Mutating a minibinder against a bacterial PBP domain-containing protein

Target sequence: MKAKLLFLSVLFLCIKADMSAQVAVIVNKSVPVGSINKAKLLDIYSISEKKWDNGQKIVVFDLKTEDSAKEKFYRYIGKSNAELKKTWMRVQLTGAGSAPQALYSDDEIVSRVASTPGAIGFVELKNVNGSVRVVAKIE

Starting binder sequence: NNLPEAAYPRTMDELFDLLQEFDALRRQGRFDDRARRDLTRRANAFARRIPDYDNEGARTLAELIEGVLRAPA

Folding the sequences together gives this model.
């Protein structure tokens, strides 16, 4: 009887541990869009698109820390972070734009997006608060 | 000439961080002869390691960074 209860408890914990973290793409409240599709995200993170439709500069944040949410985000947009860093360095070295600034936590990303007009970033959905707007959710 | 697949992300991280460090020092007016020597040495060491791997893109970037570091002010 006690062994069956322990087994069920372990199974329940394993099931909870297997749930994937959802990723939210967040923007500053000044950003004039309600949602952003995969293709637009790739263009933004490739620095191919540099301004919002209202002419405001796009400010892109990256995450320095390797984790599953970061891997999920880059898999979703179709290029790895390493592939994009190659592009970012090329853009920076040719003067065609600026590389995204890498931040060290979801809380830092939320804070910087909230305080930077035109900013975009990604965080785990659970770490979003009311200071920013969600424009995509990645399962 | 082949970077192990697991080494490719670390290779890009190292090059990217070196370029950001150079750019920050330059923007802050802190890119002096000591910083130039240190960053150039690190870029050279990295570029020498890259020819042992099949990663033409990473070698090209390292050589571009070296060129920027050696250019006269």
């Amino acid at each position: 009887m006690k062994a069956k209860l322990l087994f069920l408890s372990v199974l329940f914990l394993c099931i909870k541990a297997d749930m994937s973290a959802q990723v939210a793409v967040i923007v500053n409240k000044s950003v004039p869009v309600g949602s952003i599709n995969k293709a637009k995200l790739l263009d933004i993170y490739s620095i191919s698109e540099k301004k919002w439709d209202n002419g405001q500069k796009i400010v892109v944040f990256d995450l320095k820390t390797e984790d599953s949410a970061k891997e999920k985000f880059y898999r979703y947009i179709g290029k790895s972070n390493a592939e994009l860093k190659k592009t970012w360095m090329r853009v920076q070295l040719t003067g065609a734009g600026s590389a995204p600034q890498a931040l060290y936590s979801d809380d830092e990303i939320v804070s910087r997006v909230a305080s930077t007009p035109g900013a975009i970033g990604f965080v785990e959905l659970k770490n979003v608060n009311g200071s920013v707007r969600v424009v995509a959710k990645i399962e | 000439n082949n970077l192990p697949e697991a080494a490719y992300p670390r290779t890009m991280d190292e090059l990217f961080d070196l370029l950001q460090e150079f750019d920050a020092l330059r923007r802050q007016g802190r890119f002096d002869d000591r910083a130039r020597r240190d960053l150039t040495r690190r870029a050279n060491a990295f570029a020498r390691r890259i020819p042992d791997y099949d990663n033409e893109g990473a070698r090209t970037l390292a050589e571009l960074i070296e060129g920027v570091l050696r250019a006269p002010a």

All structures and binding effects described here were computed, and none was measured.

1. The predicted effect of Q20R was a large decline from the starting design, which served as the first template. Binder Q20, on helix 1, had formed a hydrogen bond with target Q92. With arginine there, the binder could not be placed on the target with confidence. A longer, positively charged side chain may have been a poor match for a surface already rich in lysines.

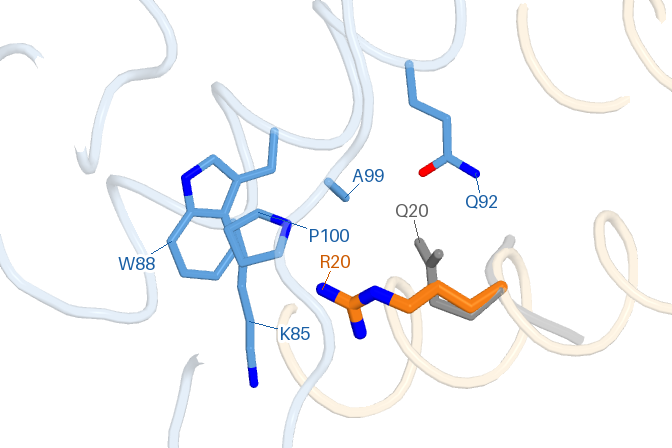
Q20R laid onto the earlier design's pose, with the old side chain in gray, the new one in orange, and target K85, W88, Q92, A99 and P100 in blue. Dashes in these pictures mark polar contacts in a single prediction; the text follows the consensus of the predictions, so the two can differ.

2. Swapping in D17L gave a much weaker predicted binder. In the template, D17 on helix 1 made a salt bridge with target K64, whereas the mutant had no reliable docking geometry. Leucine cannot pair with a lysine's charge, so the missing salt bridge was the likely cause.

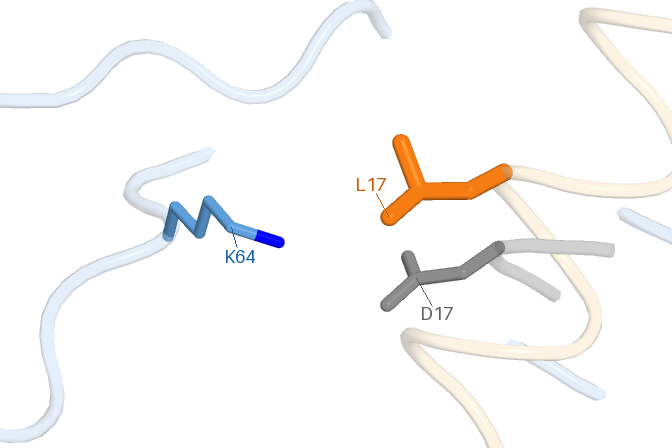
Binder mutation D17L beside target K64.

3. Our model estimated that L19Q boosted binding. Binder L19, on helix 1, had rested against target M89, Q92 and L93. Glutamine stayed against M89 and L93 and added a hydrogen bond to the M89 backbone. Elsewhere, binder Y8 gained a hydrogen bond to target K86, while binder D54 and E56 formed salt bridges with target K86 and R90, respectively. The benefit may therefore have come from the way this particular sequence settled onto the target, as much as from the glutamine itself. This mutant became the template.

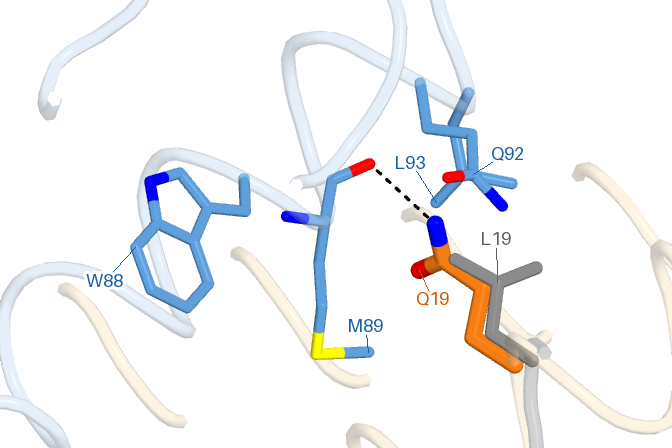
Binder mutation L19Q with target W88, M89, Q92 and L93.

4. Predicted affinity for the T60W mutant went down sharply. Binder T60, on helix 3, had sat against target M89, and no dependable complex emerged with tryptophan in its place. The large indole ring probably needed more room than the interface offered there.

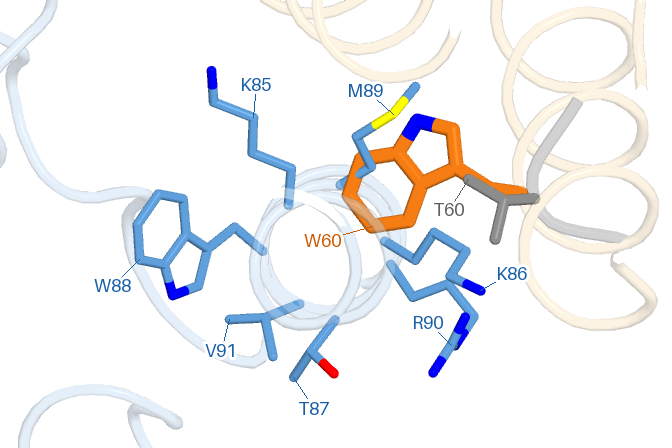
T60W laid onto the earlier design's pose, alongside target residues K85 through V91.

5. For P51A, the computed result was a large improvement over the template. Position 51 lay on binder helix 2, and neither proline nor alanine kept up any contact with the target. Even so, the interface shifted: binder Y8 moved its hydrogen bond from target K86 to E83, binder M12 gained contact with target K85, and binder Q19 traded target L93 for Q92. Binder D13 also no longer sat near the like charge of target E66. Alanine generally suits a helix better than proline does, so an indirect effect through the binder's fold was plausible. P51A joined L19Q in the template.

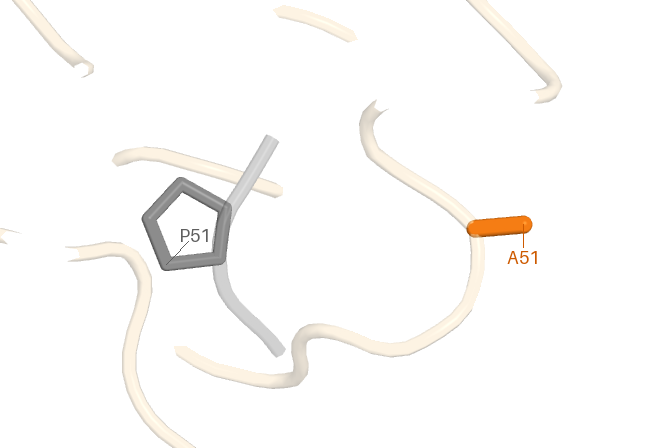
P51A, with the old binder laid onto the new pose and no target residue near enough to be drawn.

6. With D23L swapped in, the binder ended up far weaker in the prediction. D23, on helix 1, had hydrogen-bonded to target Q92, which leucine only grazed. Binder Q19 also lost contact with that residue, binder M12 left target K86, and the bond between binder Y8 and target E83 disappeared. A hydrophobic side chain here seemed to disturb the fit well beyond its own neighborhood.

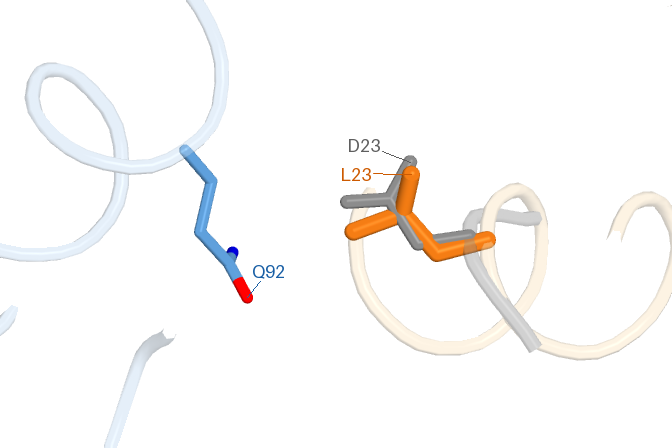
Binder mutation D23L next to target Q92.

7. Our model estimated that D13S greatly diminished binding. Binder D13, on helix 1, had formed a salt bridge with target K85, and the serine mutant found no convincing placement. Serine is polar but short and uncharged, which suggested that this position needed the negative charge itself.

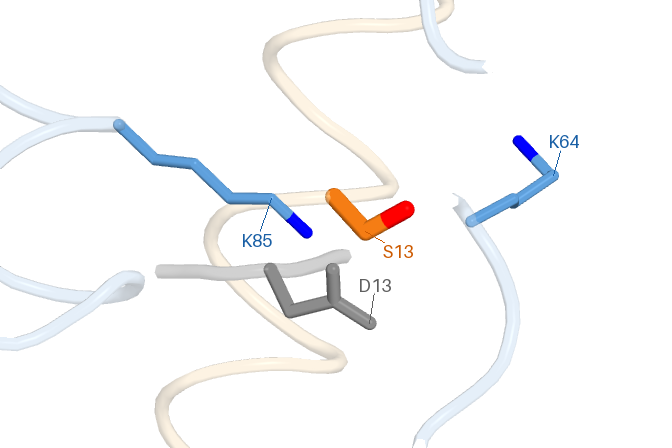
Binder mutation D13S with target K64 and K85.

8. Predicted affinity for the double mutant D23F and L64V fell steeply. On helix 1, phenylalanine replaced the hydrogen bond to target Q92 with packing against Q92 and L93. On helix 3, L64 had lain against target K86 and M89, but the shorter valine only brushed M89 and L93. Binder Y8 lost its bond to target E83, binder Q19 left target Q92, and binder D13 came close to the like-charged target E66. Neither mutation was tried alone, so their effects could not be separated.

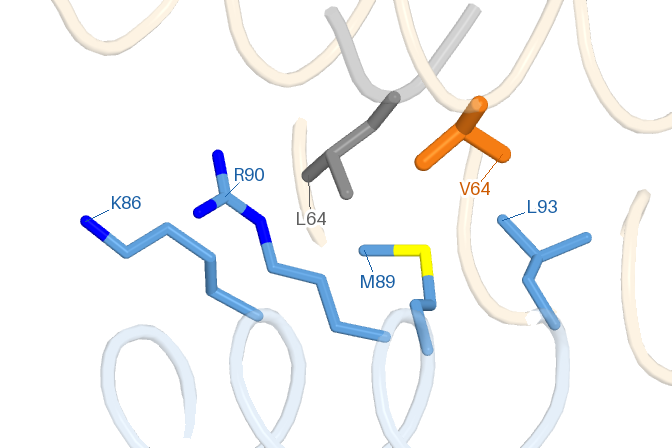
Binder mutation L64V with target K86, M89, R90 and L93.

9. The predicted effect of Q19L was a large decline from the template. Binder Q19 had bonded to the backbone of target M89 and packed against M89 and Q92. Restoring the original leucine, now alongside A51, left the binding mode uncertain. The contacts did not fully explain this, since leucine had fitted there in the starting design.

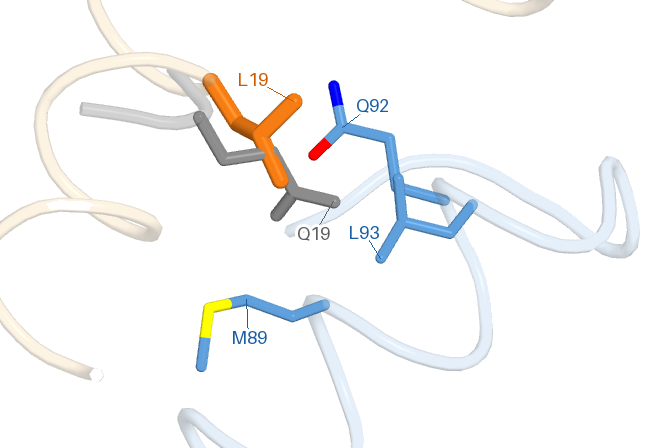
Binder mutation Q19L facing target M89, Q92 and L93.

10. Swapping in L3I and Q19F together produced a much weaker predicted binder. Position 3, in a binder loop, made no lasting target contact before or after. F19 covered target M89, Q92 and L93, but could not supply glutamine's hydrogen bond to the M89 backbone. Binder Y8 lost its bond to target E83, and binder D13 again approached target E66. The added contact with L93 did not rescue the pair, although neither mutation could be blamed individually.

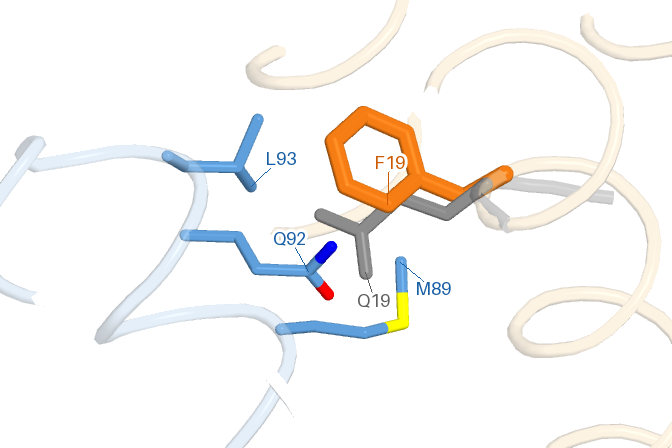
Binder mutation Q19F with target M89, Q92 and L93.

11. By our model's estimate, D17M severely diminished binding. Methionine removed the charge that had paired binder D17 with target K64, and no trustworthy complex was obtained. A flexible hydrophobic side chain had now failed just as branched leucine had, strengthening the case for an acid at this position.

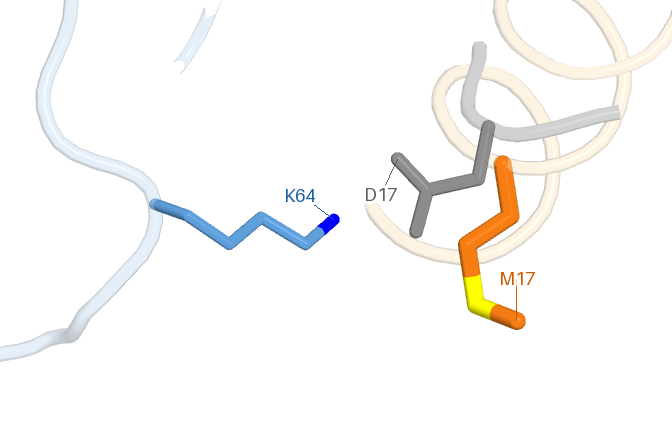
D17M laid onto the earlier design's pose, near target K64.

12. Predicted affinity for the mutant carrying Q19L and P72M went up. Binder L19 gave up the backbone hydrogen bond and nestled against target M89, Q92 and L93. Position 72, at the end of helix 3, had no persistent target contact as either proline or methionine. Nearby, binder V68 gained contact with target L93, while on helix 1 D23 lost its bond to target Q92. This sequence differed from mutant 9 only by P72M, so that mutation made the difference when leucine occupied position 19. Removing the proline may have let the end of helix 3 sit better against the target. Both mutations were carried forward, with P51A, as the new template.

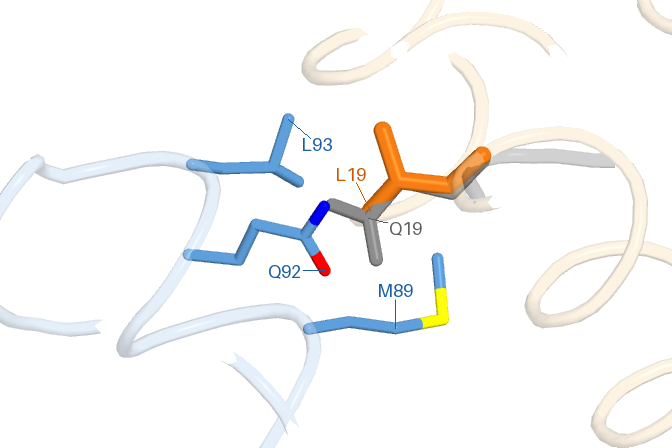
Binder mutation Q19L alongside target M89, Q92 and L93.

13. For F16L, the computed result was a steep decline from the template. Binder F16, on helix 1, had reached across target K85, W88, M89 and A99, whereas leucine reached only M89. The hydrogen bonds from binder Y8 to target E83 and from binder Q20 to target Q92 were lost, as was the contact of binder M12 with target A82, although binder D23 regained its bond to Q92. Leucine was apparently too small to fill the space taken by the aromatic ring.

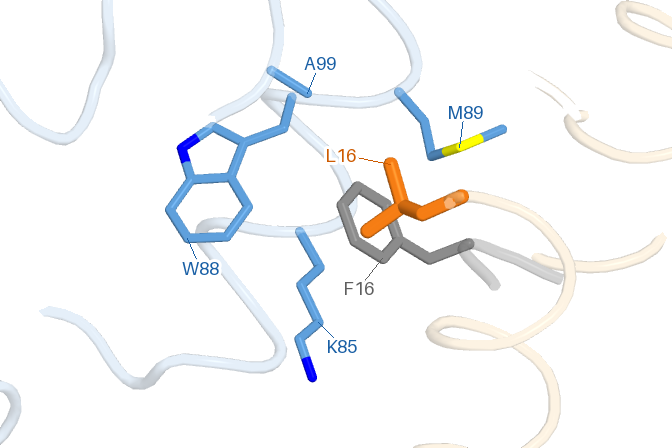
Binder mutation F16L among target K85, W88, M89 and A99.

14. With Y8F and F16L swapped in, the binder was predicted to be far weaker. Y8, on helix 1, had hydrogen-bonded to target E83, and without the hydroxyl, F8 made no consistent contact. L16 again touched only target M89. Binder M12 lost target A82 and K86, binder Q20 moved its bond from target Q92 to the P100 backbone, binder D13 packed against target K85, and binder D23 bonded to Q92. Because F16L was already very damaging alone, the cost of Y8F remained unclear.

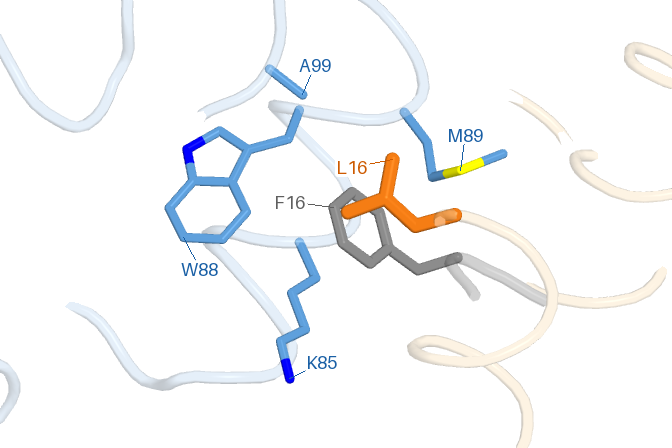
Binder mutation F16L with target K85, W88, M89 and A99.

15. Our model estimated that M12Q and L15S together greatly diminished binding. Both lay on helix 1. Binder M12 had spanned target A82, K85 and K86, but glutamine kept only K86. S15 still touched target M89, as leucine had, and binder Y8 switched its bond from target E83 to K86. Loss of nonpolar surface was a reasonable explanation for the pair, with each mutation's share unknown.

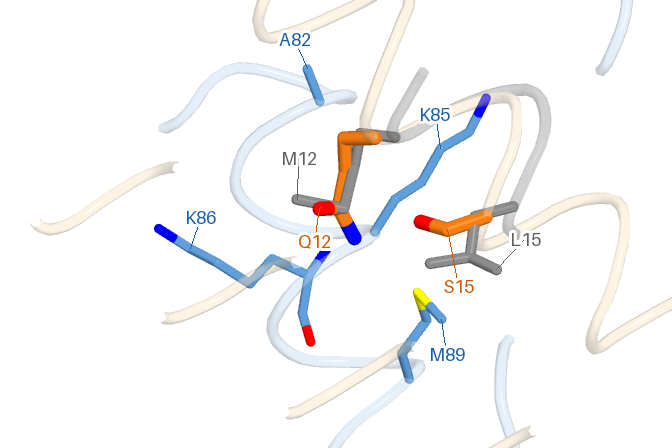
Binder mutations M12Q and L15S with target A82, K85, K86 and M89.

16. Predicted affinity for the F16E and A71L mutant dropped a long way. In the template, binder F16 lay against target K85, W88, M89 and A99, while A71 on helix 3 just skimmed target L93. The mutant could not be docked with any certainty. Placing a carboxylate in a largely nonpolar site was a plausible cause, but a contribution from A71L could not be excluded.

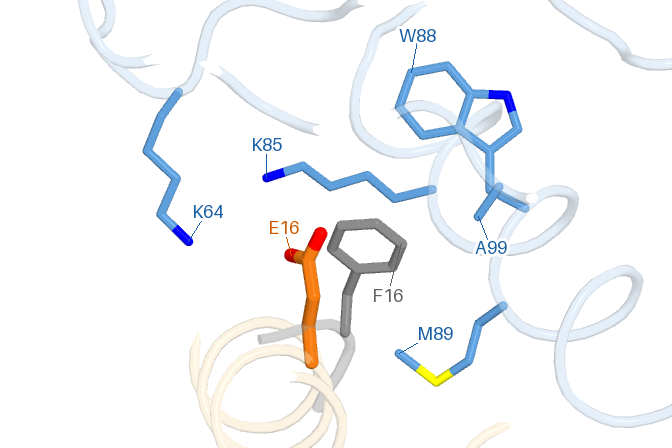
Binder mutation F16E with target K64, K85, W88, M89 and A99.

17. The predicted effect of L64P was a decline from the template. Proline retained leucine's contacts with target K86 and M89. However, binder V68 came away from target L93, binder M12 from target K85, and binder Y8 from target E83. Proline lacks the backbone NH used in helical hydrogen bonding, so it may have distorted helix 3 and loosened the wider fit.

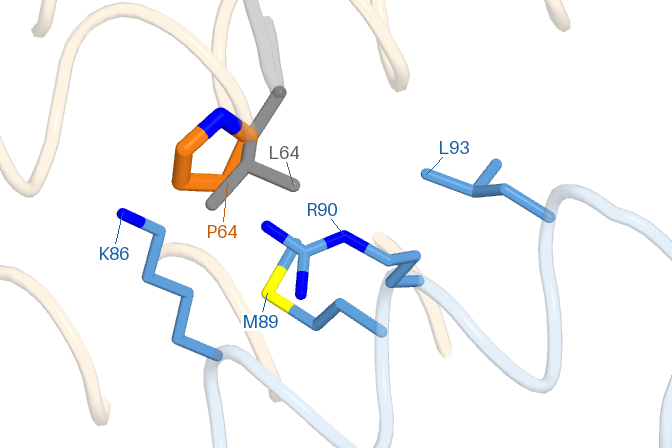
Binder mutation L64P near target K86, M89, R90 and L93.

18. Swapping in Y8R left a weaker predicted binder. Tyrosine had hydrogen-bonded to target E83, and although arginine could in principle pair with that glutamate, it formed no stable target contact. Binder M12 also lost target K85, and binder D13 drew near the like charge of target E66. The nearby target K86 may have made a positive side chain unwelcome.

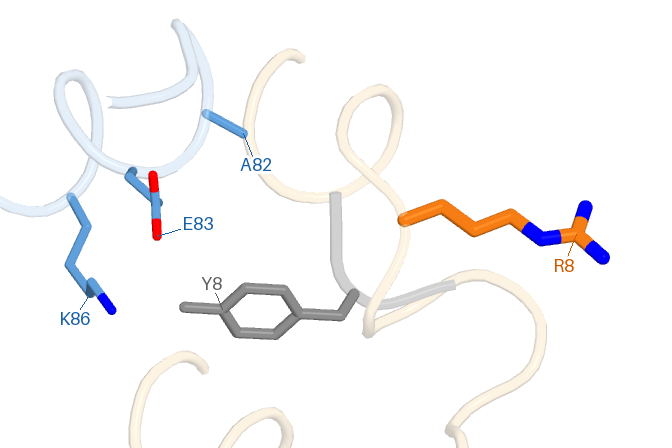
Binder mutation Y8R with target A82, E83 and K86.

The best design overall was mutant 12: NNLPEAAYPRTMDELFDLLQEFDALRRQGRFDDRARRDLTRRANAFARRIADYDNEGARTLAELIEGVLRAMA

It was predicted to bind far better than the starting design, and its interface was modelled with confidence. Since position 19 had returned to leucine, it differed from the start only by P51A and P72M, both replacements of helical prolines that made no regular contact with the target.

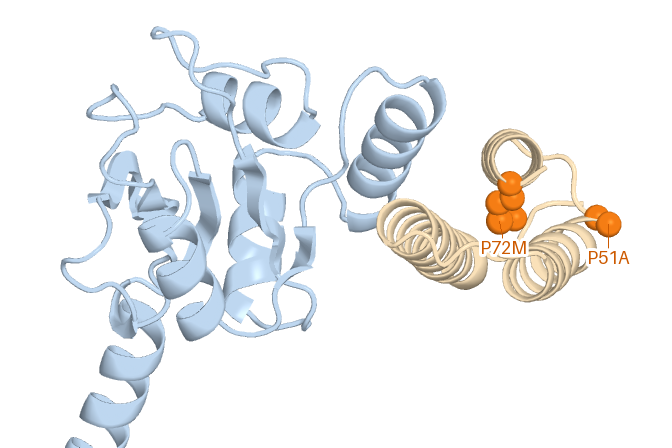
The final complex, with the target in pale blue, the binder in pale orange, and side chains that differ from the start as orange spheres.

For this target, the predictions favored a hydrophobic center built around an aromatic binder F16, set against target K85, W88, M89 and A99. Nonpolar side chains surrounded it: binder M12 on target A82, K85 and K86, binder L15, L19 and L64 on target M89, and binder L19 and V68 on target L93. Position 19 could take leucine or glutamine, depending on the rest of the sequence.

Around that center, the predictions favored acids at binder D13 and D17, facing target K85 and K64, and neutral hydrogen-bonding side chains at binder Y8 and Q20, facing target E83 and Q92. A small binder T60 against target K86 and a salt bridge from binder E63 to target R90 completed the final interface, though E63 was never varied. The predictions argued against removing the helix 1 acids tested, putting arginine at binder positions 8 or 20, shrinking F16, making positions 12 and 15 polar together, or adding bulk at 60. They also disfavored proline in the binder's helices, even at positions away from the interface.